# Reading a lectin-domain interface through its substitutions

The target is a C-type lectin domain-containing protein from Cyprinidae, the carp family. Domains of this fold are best known for recognising carbohydrates.

Target sequence: FPEFLSVKVFLEVFKLISGSLFGKPCYELVLIRESKTWTEALRYCRDRDMDLVSVDSEQMQRRAMNVTSSASSDHVWLGLHHSCTVGLWFWVNGQTTCYDQWASDYDIDLDKCDETVRSGAIRTRDQLWISRPETDRNNFICNKPP

The starting design is a 63-residue minibinder made of three helices.

Starting design: MKIDKIDFFEVIRIIDRIMKEKGKFSKEELKELLKEILSLYDLDDEDIEELADEFVEYIIEKQ

Helix 1 of the binder supplies most of the contacts. Its I14 packs against target residues F90 and V92, R13 hydrogen-bonds to the backbone of N93, and E10 pairs with R46. Further along, I18 and K22 meet V86, and E21 rests on L88. Helix 2 adds L33 against T85 and V86, E36 in a hydrogen-bonding cluster with S83, C84 and T85, and L40 against W38, L42 and F90. Helix 3 lies near the target's first residues, with Y58 on V7.

Structures and binding effects alike come from a prediction model's reading of the interface; nothing here is measured.

## F8→R and K22→I

Bottom line on F8→R with K22→I, both in helix 1: predicted binding is about unchanged, and the starting design remains the running best. Position 8 has no steady target contact before or after. K22 hydrogen-bonds to the backbone of V86 and packs on V86 and L88; I22 keeps only L88, and the pose shifts. Isoleucine's greasy surface probably suits L88 well enough to offset the lost hydrogen bond.

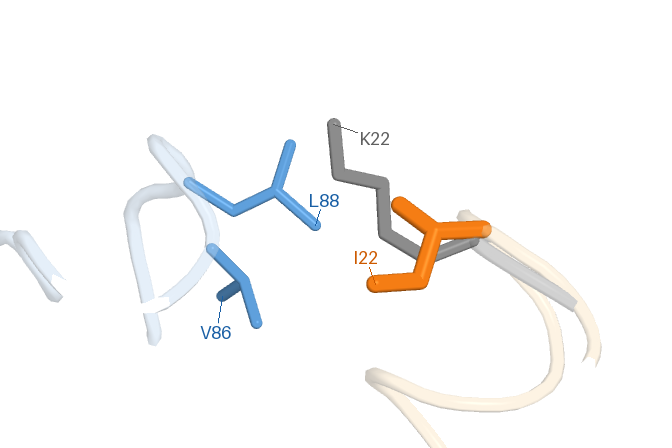
K22→I beside target residues V86 and L88, with the old side chain in gray, the new one in orange and the target in blue. In every panel, a dashed line is a polar contact in that particular model; the text follows the consensus of the predictions, so the two can differ.

## I18→K and E54→K

Honestly, the I18→K, E54→K mutant looks like a large step backward in the predictions, and it is set aside. In the running best, I18 of helix 1 packs on V86, while E54 of helix 3 has no steady target contact. The model finds no reliable placement for the mutant, so its new contacts can't be read. A likely factor is the charge that K18 brings to a spot where I18 met greasy V86, though the pair is not separated.

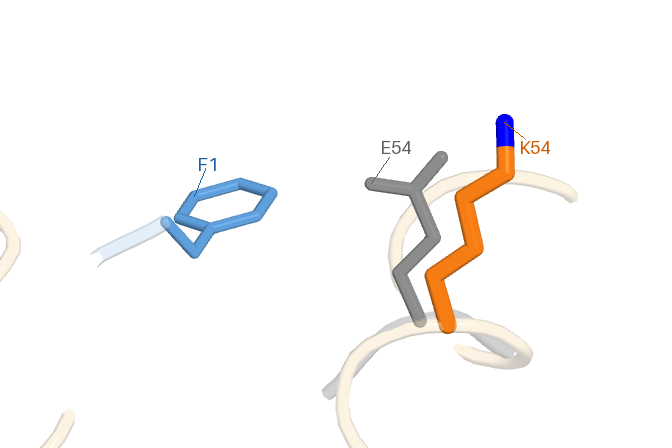
E54→K near target residue F1, with the mutant laid onto the earlier design's pose.

## F9→Y and E10→K

The F9→Y, E10→K mutant shows improved predicted binding to the target, and both helix 1 substitutions carry forward in a new running best. Residue 9 moves from F10 to F14 as the pose shifts. E10 had a salt bridge with R46 and sat near like-charged D51; K10 reverses this, bridging to D51 and sitting near R46, while still packing on N93. Nearby, R13 gains a hydrogen bond to Q95. One attraction replaces another, so charge pairing alone does not explain the gain, and the two substitutions can't be ranked.

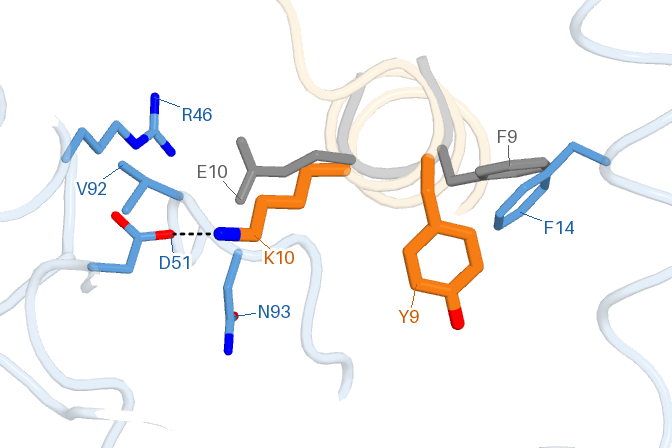
F9→Y and E10→K near target residues F14, R46, D51, V92 and N93, with the old binder laid onto the new pose.

## E21→R and Y41→K

Where E21→R and Y41→K are made, this binder's predicted affinity slips a long way, and the running best stays. E21, in helix 1, packs on L88; Y41, in the loop after helix 2, packs on R46. No dependable pose emerges for the mutant. K41 would put a positive charge where an aromatic ring met positive R46, which may contribute, but R21 could equally be at fault.

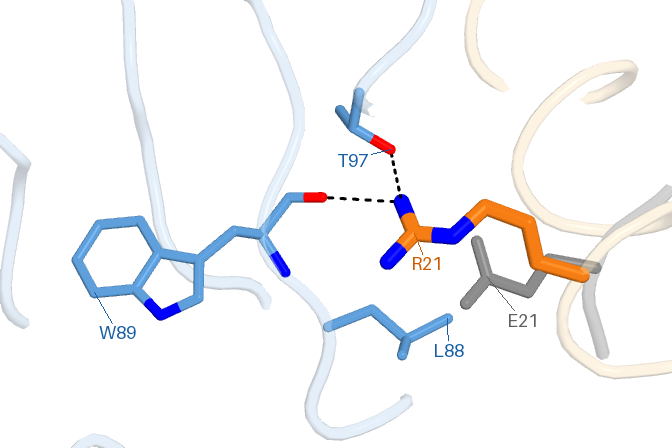
E21→R near target residues L88, W89 and T97.

## I3→V and E54→I

Bottom line on I3→V with E54→I: predicted binding is about the same, and the running best is kept. I3, before helix 1, loses its packing on F4. E54, which now hydrogen-bonds to the backbone of V7 and packs on it, gives way to an isoleucine with no steady contact. F8 and I12 also let go of V7 and L11. With so much lost at so little cost, these contacts near the target's start probably contribute little.

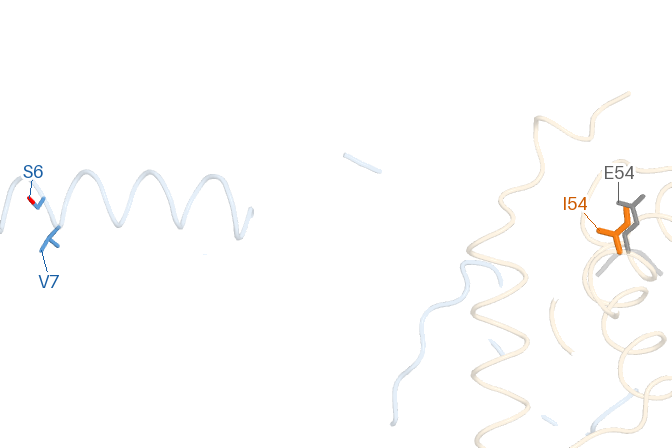
E54→I near target residues S6 and V7.

## I14→Y and D42→Q

Honestly, the I14→Y, D42→Q mutant looks like a big step backward by prediction, and neither substitution is kept. I14, in helix 1, packs on F90 and V92. D42, in the loop after helix 2, forms a salt bridge with R43. The mutant has no trustworthy pose. Tyrosine is much bulkier than isoleucine, and neutral glutamine cannot form D42's salt bridge; either change could be responsible.

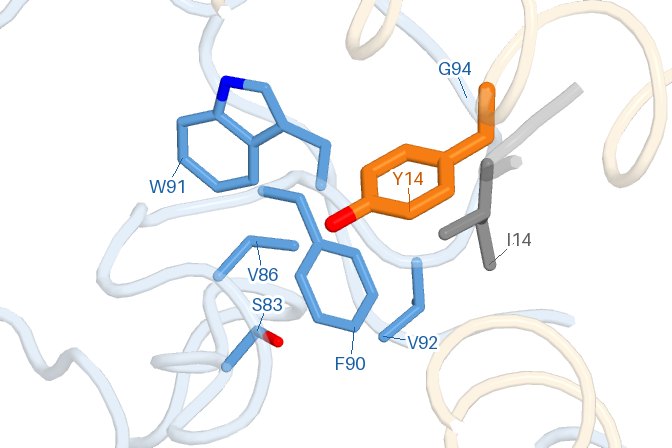
I14→Y near target residues S83, V86, F90, W91, V92 and G94.

## E21→F and E32→Y

The E21→F, E32→Y mutant shows reduced predicted binding to the target, so the running best stands. F21 makes only marginal contact with L88, where E21 packed. In helix 2, Y32 packs on T85 more firmly than E32 did. I3 and F8 meanwhile lose their contacts with F4, V7 and F10. Extra aromatic surface evidently brings no better hold on L88, and the gain at T85 does not make up the difference.

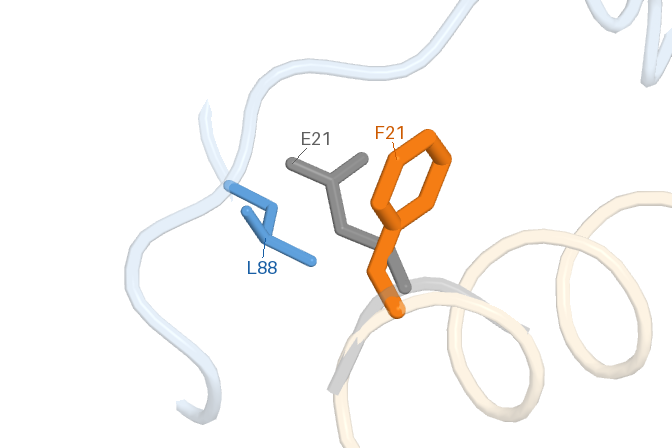
E21→F near target residue L88.

## I3→V and K10→E

Where I3→V and K10→E are made, this binder's predicted affinity slips, and the running best is unchanged. E10 again pairs with R46 and sits near D51, undoing the earlier charge reversal. V3 loses F4, R13 loses its hydrogen bond to Q95, and D42 loses its salt bridge with R43. Since I3→V was tolerated alongside E54→I, K10→E is the likelier cause, perhaps because like-charged D51 now faces a glutamate.

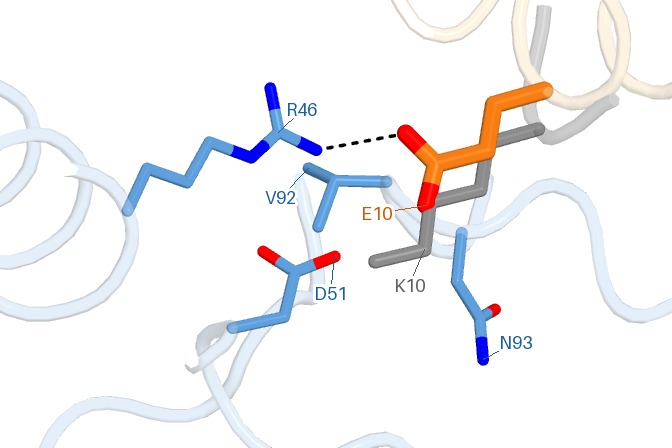
K10→E near target residues R46, D51, V92 and N93.

## E21→D and E36→T

Bottom line on E21→D with E36→T: far poorer predicted binding, and the running best stays. E36, in helix 2, hydrogen-bonds to S83, T85 and the backbone of C84. T36 keeps none of this, only grazing H81. D21 has a marginal hold on L88 and T97, and D42 loses R43 altogether. Threonine is shorter and uncharged, which probably explains the vanished hydrogen bonds, although E21→D may share the blame.

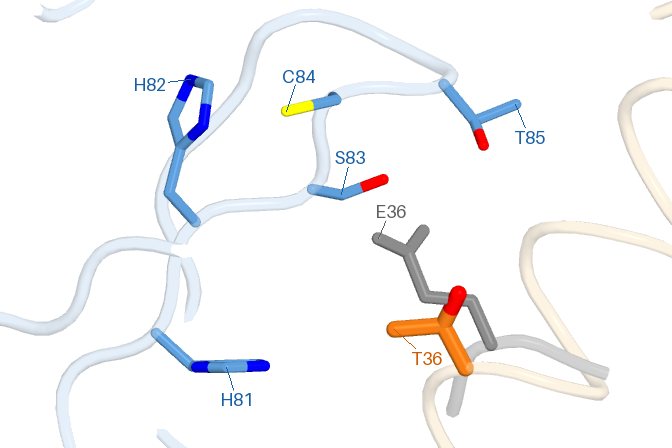
E36→T near target residues H81, H82, S83, C84 and T85.

## L33→R and L40→I

Honestly, the L33→R, L40→I mutant looks like a major step backward in the model, and it is not carried forward. Both positions are in helix 2. R33 still packs on V86; I40 keeps W38 and L42 but exchanges F90 for V92. The pose shifts, and Y41 even gains a hydrogen bond to R46. Isoleucine's different branching may suit this greasy site less well, but the contacts only partly account for so large a drop.

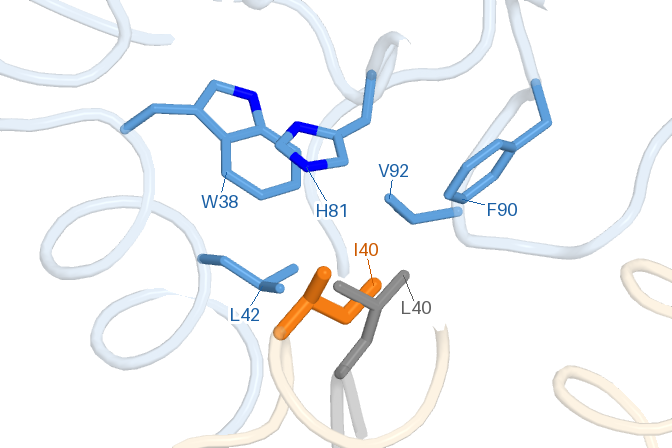
L40→I near target residues W38, L42, H81, F90 and V92.

## E36→W and F55→I

The E36→W, F55→I mutant shows strongly reduced predicted binding to the target, leaving the running best in place. W36 packs on H81, S83 and F90, but every hydrogen bond made by E36 is gone. In helix 3, F55 packed on V7 and L11, whereas I55 just grazes V7. Added aromatic packing apparently cannot stand in for the polar network around S83, though F55→I is not ruled out as a contributor.

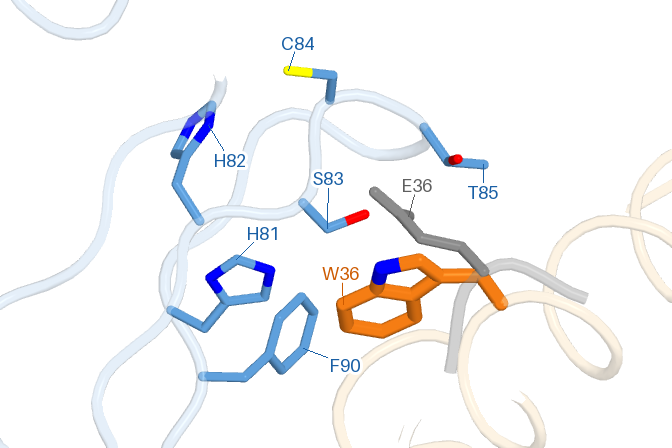
E36→W near target residues H81, H82, S83, C84, T85 and F90.

## F8→R and I12→L

Where F8→R and I12→L are made, this binder's affinity is predicted to be roughly preserved, and the running best remains. F8 packs on V7 and F10, and I12 on L11; neither replacement has a steady contact. The pose shifts, and I3 and E54 release F4 and V7 too. As with I3→V and E54→I, greasy contacts near the target's start appear to be dispensable.

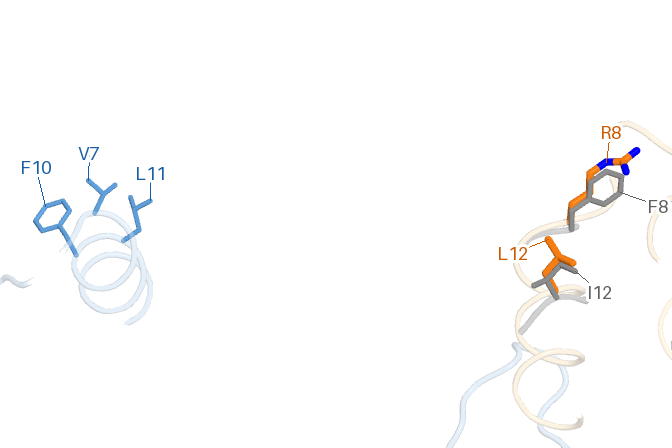
F8→R and I12→L near target residues V7, F10 and L11.

## E36→R and E61→M

Bottom line on E36→R with E61→M: much poorer predicted binding, and no change to the running best. R36 finds new partners, a hydrogen bond to H81 and a salt bridge with E134, but gives up S83, C84 and T85. In helix 3, M61 loses a salt bridge with K8. The reversed charge at position 36 probably cannot satisfy the partners that suited glutamate, though the two substitutions are not separated.

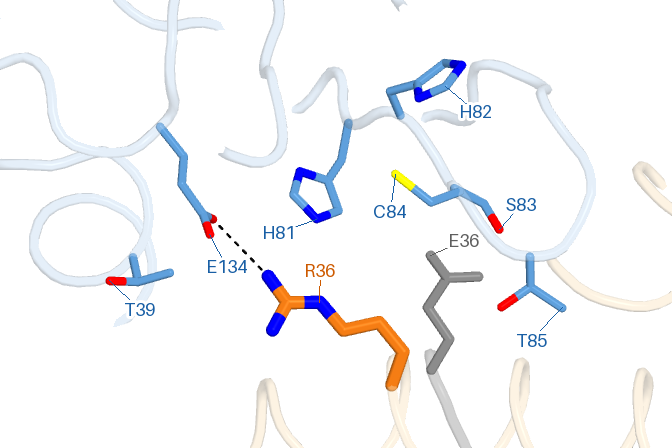
E36→R near target residues T39, H81, H82, S83, C84, T85 and E134.

## I3→V and L40→V

Honestly, the I3→V, L40→V mutant looks like a severe step backward in computed binding, and the running best holds. V40 still meets W38 and L42 but loses F90. V3 loses F4, and F8 and Y9 drop their own contacts as the pose shifts. I3→V was tolerated with E54→I, so suspicion falls on L40→V: valine is smaller than leucine and probably fills this site less completely.

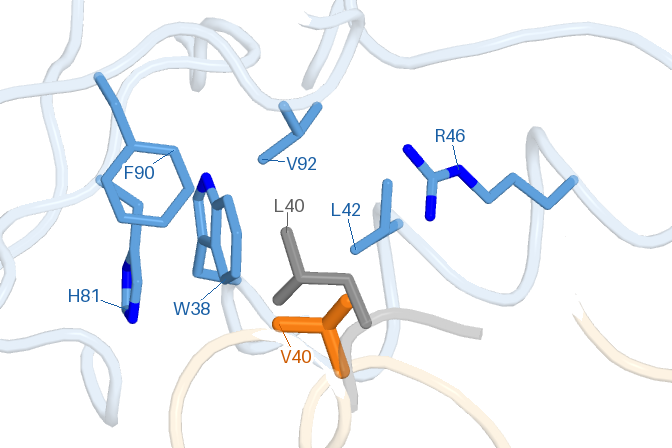
L40→V near target residues W38, L42, R46, H81, F90 and V92.

## L33→D and F55→Y

The L33→D, F55→Y mutant shows about unchanged predicted binding to the target, and the running best is retained. D33 still packs on V86, while Y55 has no steady contact in place of V7 and L11. The pose shifts, and K22 and R17 gain hydrogen bonds to the backbones of T85 and W89. These new polar contacts may offset the losses.

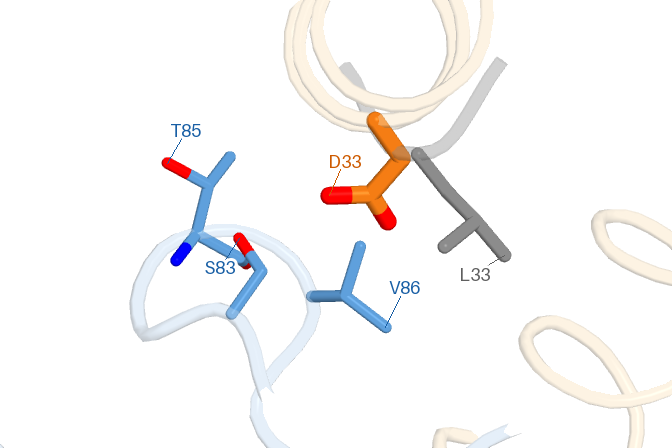
L33→D near target residues S83, T85 and V86.

## R17→N and I18→M

Where R17→N and I18→M are made, this binder's predicted affinity climbs, and both substitutions join a new running best. R17 packed on T96; N17 keeps that and adds hydrogen bonds to the backbones of G94 and Q95. M18 holds V86 and L88 and reaches F90 as well. Some contacts go, including R13's hydrogen bond to Q95. Methionine's long, greasy side chain suits these three neighbors, but either substitution could be behind the gain.

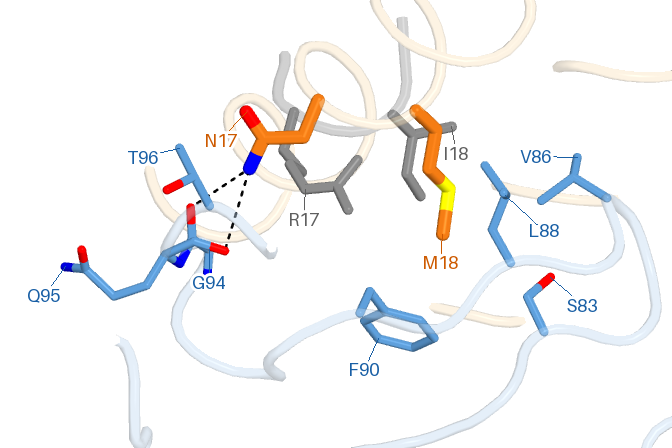
R17→N and I18→M near target residues S83, V86, L88, F90, G94, Q95 and T96.

## N17→L and E61→R

Bottom line on N17→L with E61→R: predicted binding is about unaffected, and the running best stays. L17 packs on T96 but loses both backbone hydrogen bonds, and R61 loses the salt bridge with K8. As the pose shifts, R13 gains a hydrogen bond to the backbone of G94. That bond may partly replace those of N17, which then look helpful rather than essential.

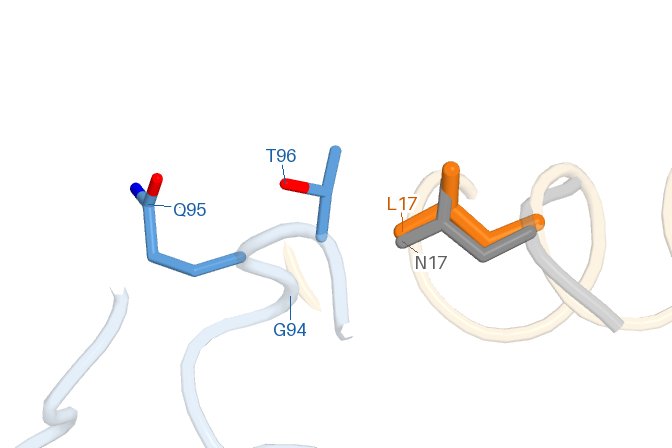
N17→L near target residues G94, Q95 and T96.

## K5→H and F8→R

Honestly, the K5→H, F8→R mutant looks like an improvement in the predictions, and both helix 1 substitutions are carried forward. Position 5 has no steady target contact before or after, and R8 gives up F8's packing on V7, F10 and L11. Elsewhere the pose shifts: L40 now packs on H81 too, and its backbone hydrogen-bonds to R46. The direct contacts of the changed residues do not explain the gain. F8→R was neutral in two earlier pairings, so its value may depend on context.

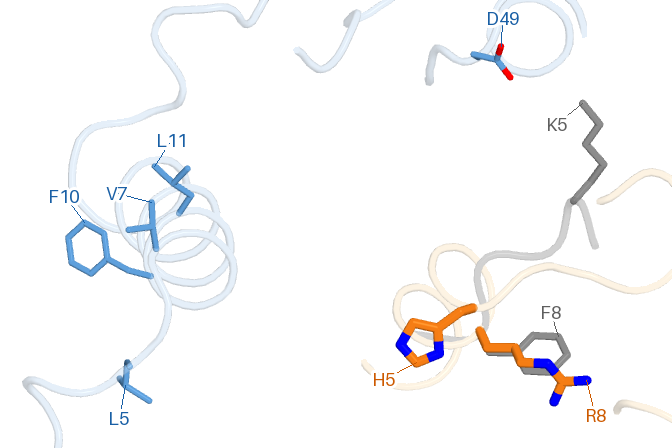
K5→H and F8→R near target residues L5, V7, F10, L11 and D49.

## The best design

This last mutant is the overall best, predicted to bind far better than the starting design. It carries K5→H, F8→R, F9→Y, E10→K, R17→N and I18→M.

Final design: MKIDHIDRYKVIRIIDNMMKEKGKFSKEELKELLKEILSLYDLDDEDIEELADEFVEYIIEKQ

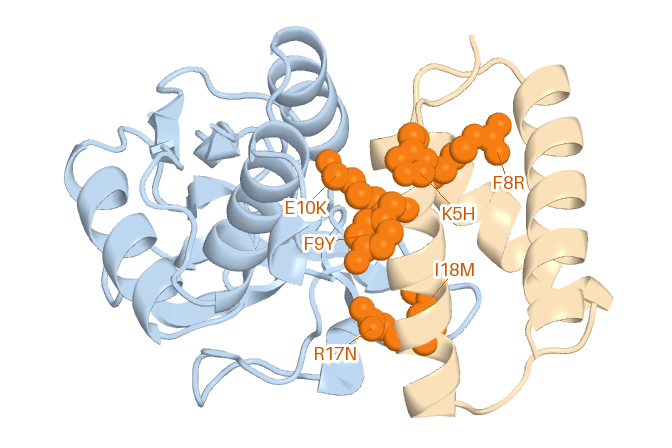
The whole final complex, with the target in pale blue, the binder in pale orange, and the side chains that differ from the start as orange spheres.

## What this target wants from a binder

The predictions favor a greasy center with polar contacts around it. Position 40 wants leucine against W38, L42 and F90: isoleucine and valine both accompany large losses. Positions 14 and 18 hold greasy side chains against F90, V92, V86 and L88. Methionine at 18 is part of an improvement, while lysine there, and tyrosine at 14, appear in failing pairs.

Position 36 wants glutamate for S83, C84 and T85. Threonine, tryptophan and arginine all coincide with steep predicted drops, so neither extra bulk nor a reversed charge seems a fair exchange. Position 10 favors lysine facing D51, since its arrival accompanies a gain and its reversal a loss. Keeping E21 on L88 and D42 with R43 is prudent, though their substitutions were never tested alone.

Other places are more forgiving. Asparagine at 17 comes with a gain, yet leucine is tolerated. Position 33 accepts aspartate; arginine there was tried only beside a change at L40. Contacts with F4, V7 and L11 can be lost at little predicted cost. The advice is to protect the center first, and to avoid trading its leucine or its glutamate network for contacts at the edge.